The target is a PemK-like protein from Metallibacterium.

Target sequence: MDAGDIVHLDFTPSAGHEMRGPHYALVISRRAFNQASGIVWVCPISQGEAAAQRAGGFLVTLMGAGTQTLGSIQVHLLRGVDTRARGARRVEKVPPHILNEVLDIIATATGMAT

Starting minibinder sequence: MTKADVLKEQREDFKAFVKSGEGISEEVLKSIKKIFSEEKVEKMTPEELQKKLNDFLKELIKEGKIDRQDAILLSAQALQAIMKYLEEQEKKQ

Modelled complex:
Amino acid sequence: MDAGDIVHLDFTPSAGHEMRGPHYALVISRRAFNQASGIVWVCPISQGEAAAQRAGGFLVTLMGAGTQTLGSIQVHLLRGVDTRARGARRVEKVPPHILNEVLDIIATATGMAT
Amino acid sequence: MTKADVLKEQREDFKAFVKSGEGISEEVLKSIKKIFSEEKVEKMTPEELQKKLNDFLKELIKEGKIDRQDAILLSAQALQAIMKYLEEQEKKQ
């Protein structure tokens, strides 16, 4: 998995209160990082309804991106996922400008853009 | 509701990631731990701590020791850990 990949994750781990069901997510961490850590950093993708109201300026829409996956990337829900345990599979790759928008939002929110 | 409330739910994955040390080179991890050394960190506001980390990461980028995309992710991971720490401090008792 590499930055810019949309993946499908199944949150059915045994012990914890996992998130319900399968989720699409955008990978934002690079392959070298992912391979070294066994962790992949992802932003979940939602179908855009009530989540858009709560996120403020932390959404990047896939509308008009040309992807088969629809919805909005929820940048504020960035999380690390252990891919060895979750059976993640690649679905498609976003256009580079979508990934750059997500990274710019993260950089601005963290203060790294200045 | 605030942006801080929205960010609460992201912290557990980041905290586990930082504790494991996996995916962060030993050199970068050692430097981050040095920044988060005990006494100074406890006296800093979350904003001051994040700025100090960001300034350090920016220097590593200039020195070619870390890629910009990786530095942005580490900054985001640190922010999530800081927010989780503050939430735990406010959780009664």
């Amino acid at each position: 998995m590499d930055a810019g990949d949309i993946v499908h994750l199944d949150f059915t781990p045994s012990a914890g209160h996992e998130m319900r069901g399968p989720h699409y997510a955008l990978v934002i961490s690079r392959r070298a990082f992912n391979q070294a850590s066994g962790i992949v950093w992802v932003c979940p993708i939602s179908q855009g309804e009530a989540a858009a109201q709560r996120a403020g300026g932390f959404l990047v829409t896939l509308m008009g991106a040309g992807t088969q996956t629809l919805g909005s990337i929820q940048v504020h829900l960035l999380r690390g996922v252990d891919t060895r345990a979750r059976g993640a599979r690649r679905v498609e790759k976003v256009p580079p400008h979508i990934l750059n928008e997500v990274l710019d939002i993260i950089a601005t929110a963290t203060g790294m853009a200045t | 509701m605030t942006k801080a409330d929205v960010l609460k739910e992201q912290r557990e994955d980041f905290k586990a990631f930082v504790k494991s040390g996996e995916g962060i080179s030993e050199e970068v991890l050692k430097s981050i731990k040095k920044i988060f050394s005990e006494e100074k960190v406890e006296k800093m506001t979350p904003e001051e701590l994040q700025k100090k980390l960001n300034d350090f990461l920016k220097e590593l980028i200039k020195e070619g020791k870390i890629d910009r995309q990786d530095a942005i992710l580490l900054s985001a991971q640190a922010l999530q850990a800081i927010m989780k720490y503050l939430e735990e401090q406010e959780k009664k008792q």

The structures and outcomes described here all come from computational prediction, not from laboratory measurement.

## Trial 1: A71K

The replacement A71K, in helix 5 of the binder, is predicted to weaken binding. The alanine only grazes the target's M112, and with lysine there the binder cannot be placed reliably. A long, charged side chain may not fit this spot, though there are no new contacts to confirm that. The starting design remains the reference.

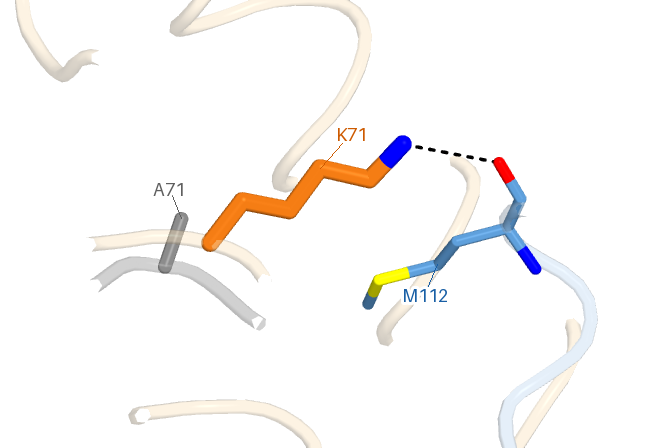
A71K near the target's M112, with the old side chain in gray, the new one in orange and target residues in blue. In every panel, a dashed line is a polar contact in that particular model; the text counts only contacts that most of the models share.

## Trial 2: S75L

With S75L, one turn along helix 5, predicted affinity is lower. The serine lies against the target's T110 and M112, whereas the leucine variant has no dependable pose. Leucine might seem a good partner for methionine, but there is probably too little room for it. Serine stays.

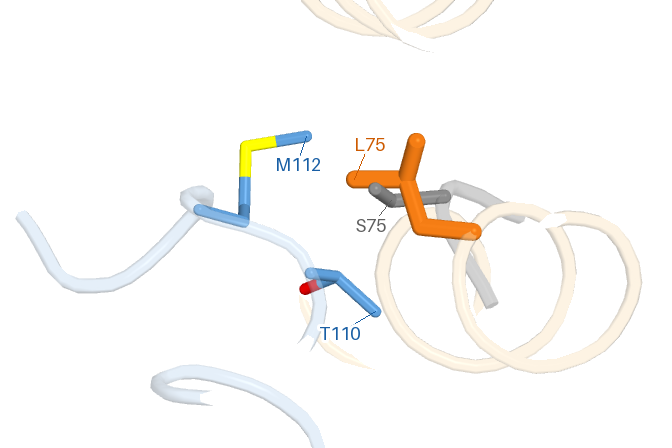
S75L beside T110 and M112 of the target.

## Trial 3: Q77M

Q77M, also in helix 5, is predicted to strengthen binding. Glutamine rests on the target's W41, while methionine reaches both W41 and F33. The binder's S20 also gains contact with the target's A32 and F33. A flexible, nonpolar side chain likely suits these aromatic rings better than a polar amide does. This design becomes the reference.

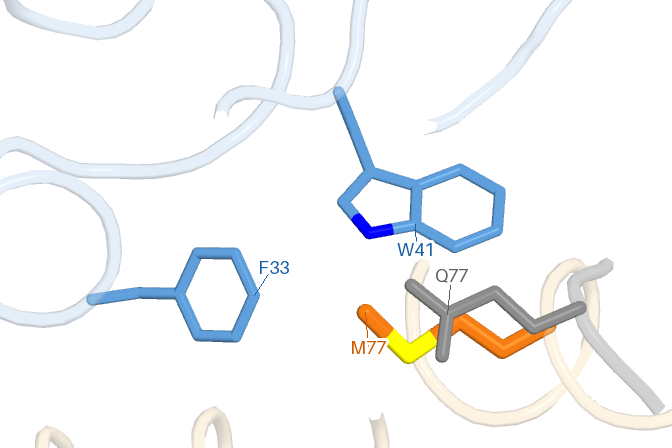
Q77M with the target's F33 and W41.

## Trial 4: Q80P

Predicted affinity falls with Q80P in helix 5, and the reference is unchanged. The glutamine leans on the target's W41 and hydrogen-bonds to the backbone of its L78; proline makes no lasting contact. Although some contacts appear elsewhere, the binder's L79 loses the target's T110. Proline lacks a backbone NH, so it may distort the helix as well as remove a useful side chain.

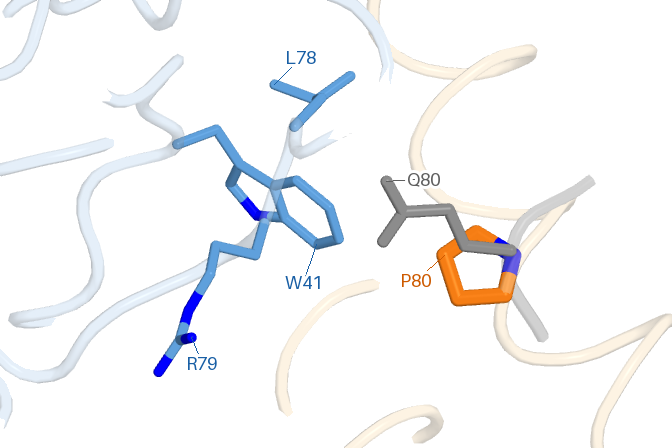
Q80P with target residues W41, L78 and R79.

## Trial 5: F17L, I72W and A76Y

Combining F17L in helix 1 with I72W and A76Y in helix 5 gives much lower predicted affinity. In the reference, F17 meets the target's F33, I72 sits against its I106 and A107, and A76 brushes its L78, I106 and T110. The variant yields no trustworthy pose. Two large aromatics could crowd the helix 5 face, but no single replacement can be blamed, and none is kept.

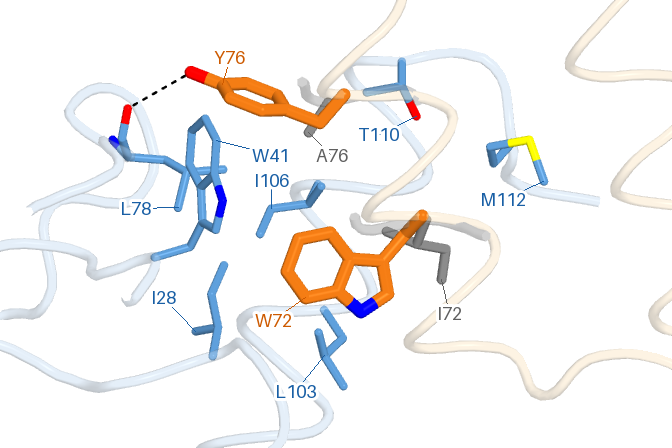
I72W and A76Y among target residues including L78, L103, I106 and T110.

## Trial 6: D67E

D67E, in the loop before helix 5, leaves predicted affinity about the same. Aspartate forms a salt bridge with the target's R30, which the longer glutamate hardly contacts. Elsewhere, the binder's K58 gains the target's T114, and S20 loses the target's F33. These shifts may balance, or this salt bridge may contribute little here. The reference keeps D67.

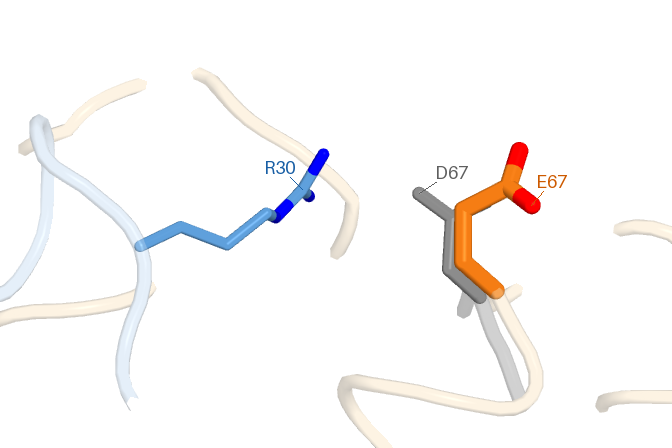
D67E next to the target's R30.

## Trial 7: S20W

Predicted binding is essentially unchanged by S20W in helix 1. Serine touches the target's A32 and F33; tryptophan keeps only F33, and the binder's F17 loses its contact with that ring. One aromatic seems simply to take the place of another, and the replacement is not carried forward.

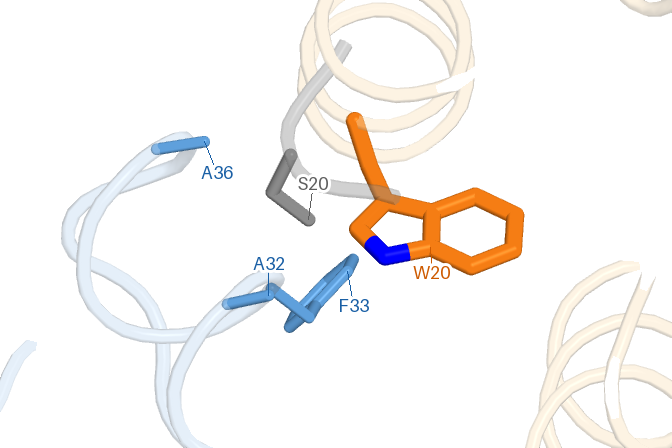
S20W with A32, F33 and A36 of the target.

## Trial 8: S75T

S75T adds a methyl group in helix 5 and is predicted to weaken binding. In the current reference, serine lies against the target's M112. Threonine contacts both T110 and M112, but the binder's L57 loses M112, and S20 loses the target's F33. Taken with S75L, this suggests a tight site where even modest bulk disturbs neighbouring contacts. Serine is retained.

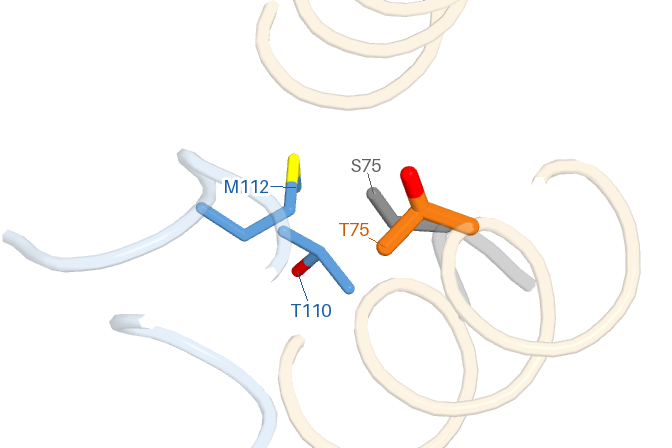
S75T alongside the target's T110 and M112.

## Trial 9: L73K

Predicted affinity is far lower with L73K in helix 5. Leucine nestles against the target's S29 and W41, and with lysine no convincing complex emerges. The likely cost is burying a charge where a hydrophobic side chain used to fit. The reference stands.

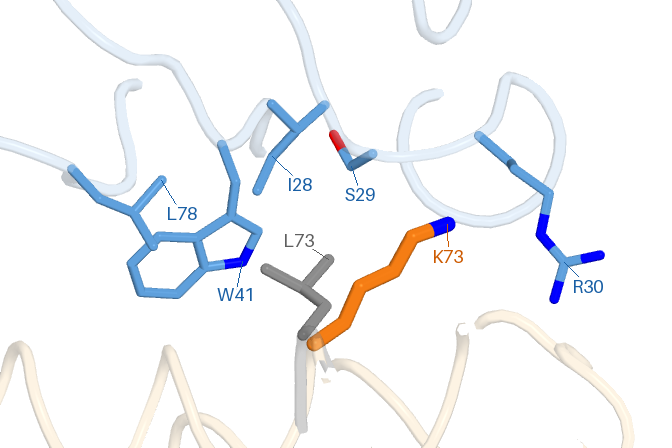
L73K amid the target's I28, S29, R30, W41 and L78.

## Trial 10: D13N

D13N, in helix 1, raises predicted affinity. Aspartate skims the target's F33 and W41, and asparagine only skims F33, so the local contacts do not explain the gain. Elsewhere, the binder's K58 reaches the target's T114 and Q69 hydrogen-bonds to the target's I28 backbone, while S20 loses the target's F33. Removing a charge beside an aromatic patch may help. N13 joins M77 in the reference.

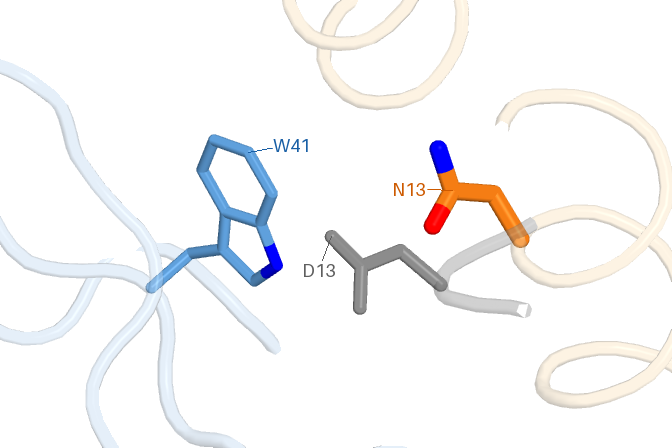
D13N near the target's W41.

## Trial 11: K58R

K58R, in helix 4, makes no appreciable difference to predicted affinity. Both side chains hydrogen-bond to the backbone of the target's G111, but arginine gives up lysine's packing against the target's M112 and T114. The shared hydrogen bond may matter more than that packing. Lysine remains in the reference.

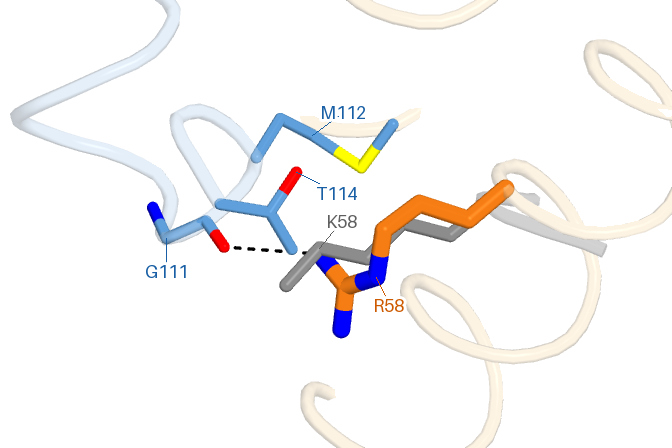
K58R with target residues G111, M112 and T114.

## Trial 12: N54H

The helix 4 replacement N54H is predicted to weaken binding. Asparagine hydrogen-bonds to the backbone of the target's T110; histidine bonds to that of G111 instead, while still touching M112. The binder's K58, R68 and Q69 also lose their respective links to the target's T114, D104 and I28. Accommodating the ring may shift the binder enough to loosen distant contacts. N54 stays.

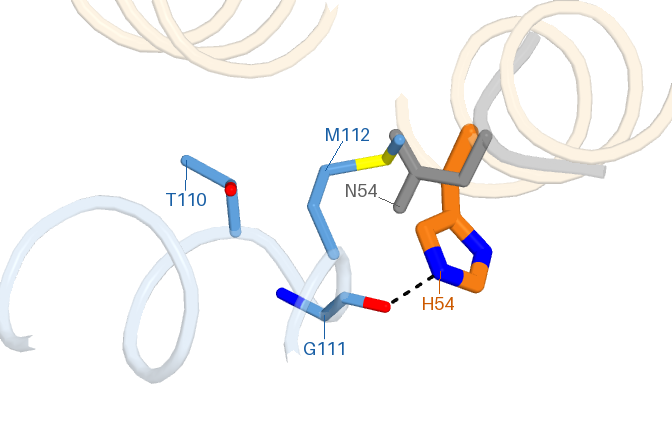
N54H beside the target's T110, G111 and M112.

## Trial 13: A16I

With A16I in helix 1, predicted affinity holds roughly level. Isoleucine preserves alanine's contact with the target's F33 and adds one with its S37. There appears to be room here, but a small polar serine probably offers little to a larger hydrophobic group. The reference keeps alanine.

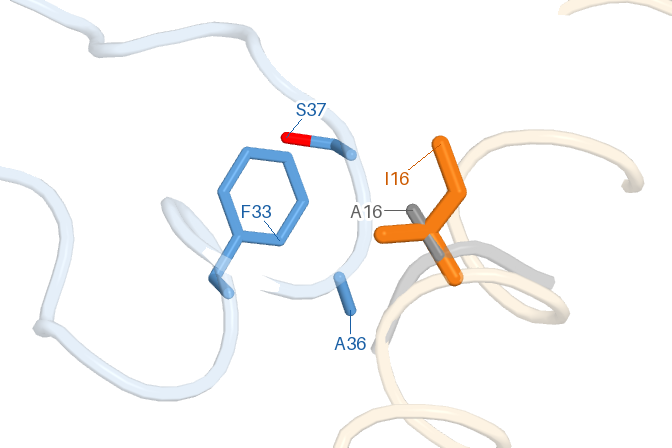
A16I with the target's F33, A36 and S37.

## Trial 14: Q69L

Q69L, early in helix 5, gives higher predicted affinity. Both residues lie against the target's R30 and L103, and leucine forfeits glutamine's hydrogen bond to the target's I28 backbone. A nonpolar match to L103 and the aliphatic stem of R30 is plausibly worth more than a hydrogen bond that must compete with water. L69 enters the reference.

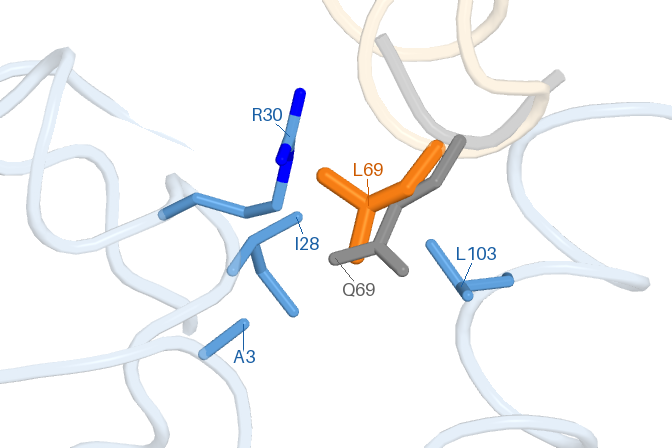
Q69L among A3, I28, R30 and L103 of the target.

## Trial 15: L57M, D70N and E88D

Together, L57M in helix 4 and D70N and E88D in helix 5 are predicted to strengthen binding. Methionine, like leucine, rests on the target's M112, and position 88 has no persistent target contact either way. D70 had a salt bridge to the target's R30, which N70 merely brushes. The binder's E22 also loses its bridge to R30, while D67 gains one. Better packing or rearranged charge pairing could be responsible, but the trial cannot separate them. All three replacements pass into the reference.

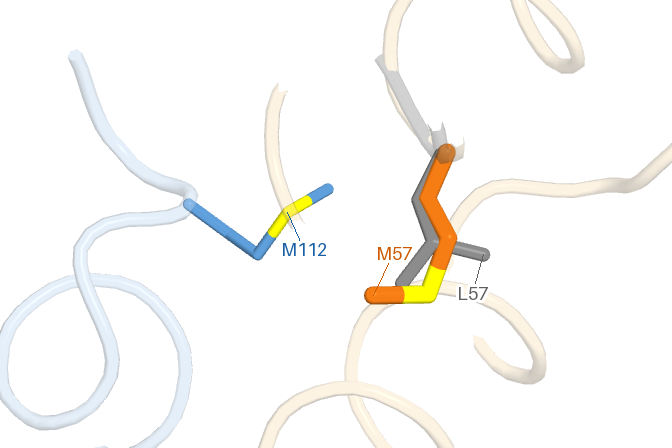
L57M against the target's M112.

## Trial 16: N54F

N54F, in helix 4, is predicted to weaken binding greatly. Phenylalanine touches the target's T110 but cannot hydrogen-bond to its backbone, and the contact with the target's M112 disappears. Despite some new contacts elsewhere, the binder's R68, L73 and S75 lose interactions with the target's D104, W41 and T110, respectively. Both rings tried here give up the T110 backbone bond, which suggests that the site favors a compact amide. The reference is unchanged.

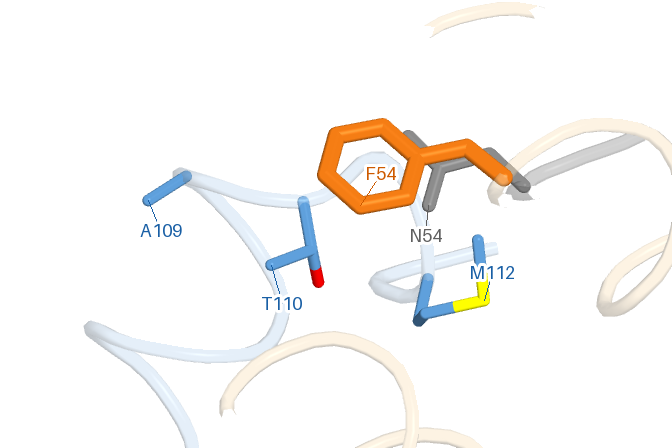
N54F with the target's A109, T110 and M112, the old binder overlaid on the new pose.

## The final design

The best design is the one from trial 15, carrying D13N, L57M, Q69L, D70N, Q77M and E88D. Its predicted affinity is far higher than that of the starting design, and its interface is modelled with confidence.

Final sequence: MTKADVLKEQRENFKAFVKSGEGISEEVLKSIKKIFSEEKVEKMTPEELQKKLNDFMKELIKEGKIDRLNAILLSAMALQAIMKYLEDQEKKQ

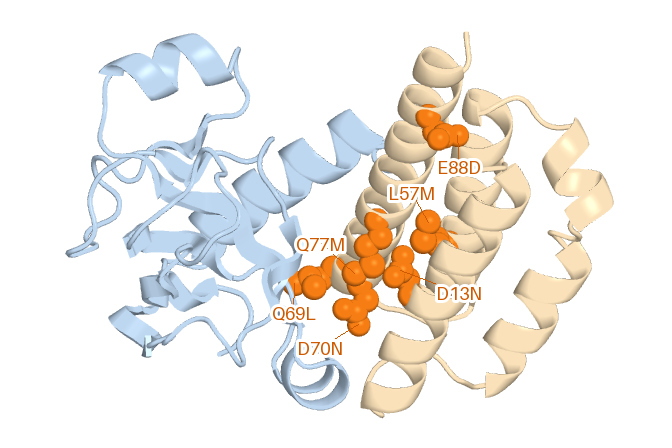
The whole final complex, with the target in pale blue, the binder in pale orange and side chains that differ from the start as orange spheres.

## What the target wants

The predictions favor a largely hydrophobic face on binder helix 5. L69 covers the target's R30 and L103, I72 its L103, I106 and A107, L73 its S29 and W41, and M77 its F33 and W41. At positions 69 and 77, nonpolar side chains each do better than glutamine. From the other helices, the binder's A16 and F17 meet the target's F33, and M57 meets its M112.

Polar side chains are favored where they make well-placed hydrogen bonds: the binder's N54 to the target's T110 backbone, the small S75 to that same threonine, and Q80 to the target's L78 backbone. Lysine or arginine serves at binder position 58, near the backbone of the target's C-terminal loop. The binder's D67 and R68 pair with the target's R30 and D104, while neutral asparagine is preferred to aspartate at binder position 13.

The predictions argue against lysine at binder positions 71 and 73, extra bulk at 75, proline at 80 and aromatic rings at 54, as well as the combination of F17L, I72W and A76Y. The larger side chains tried at 16 and 20 are tolerated but bring no predicted gain.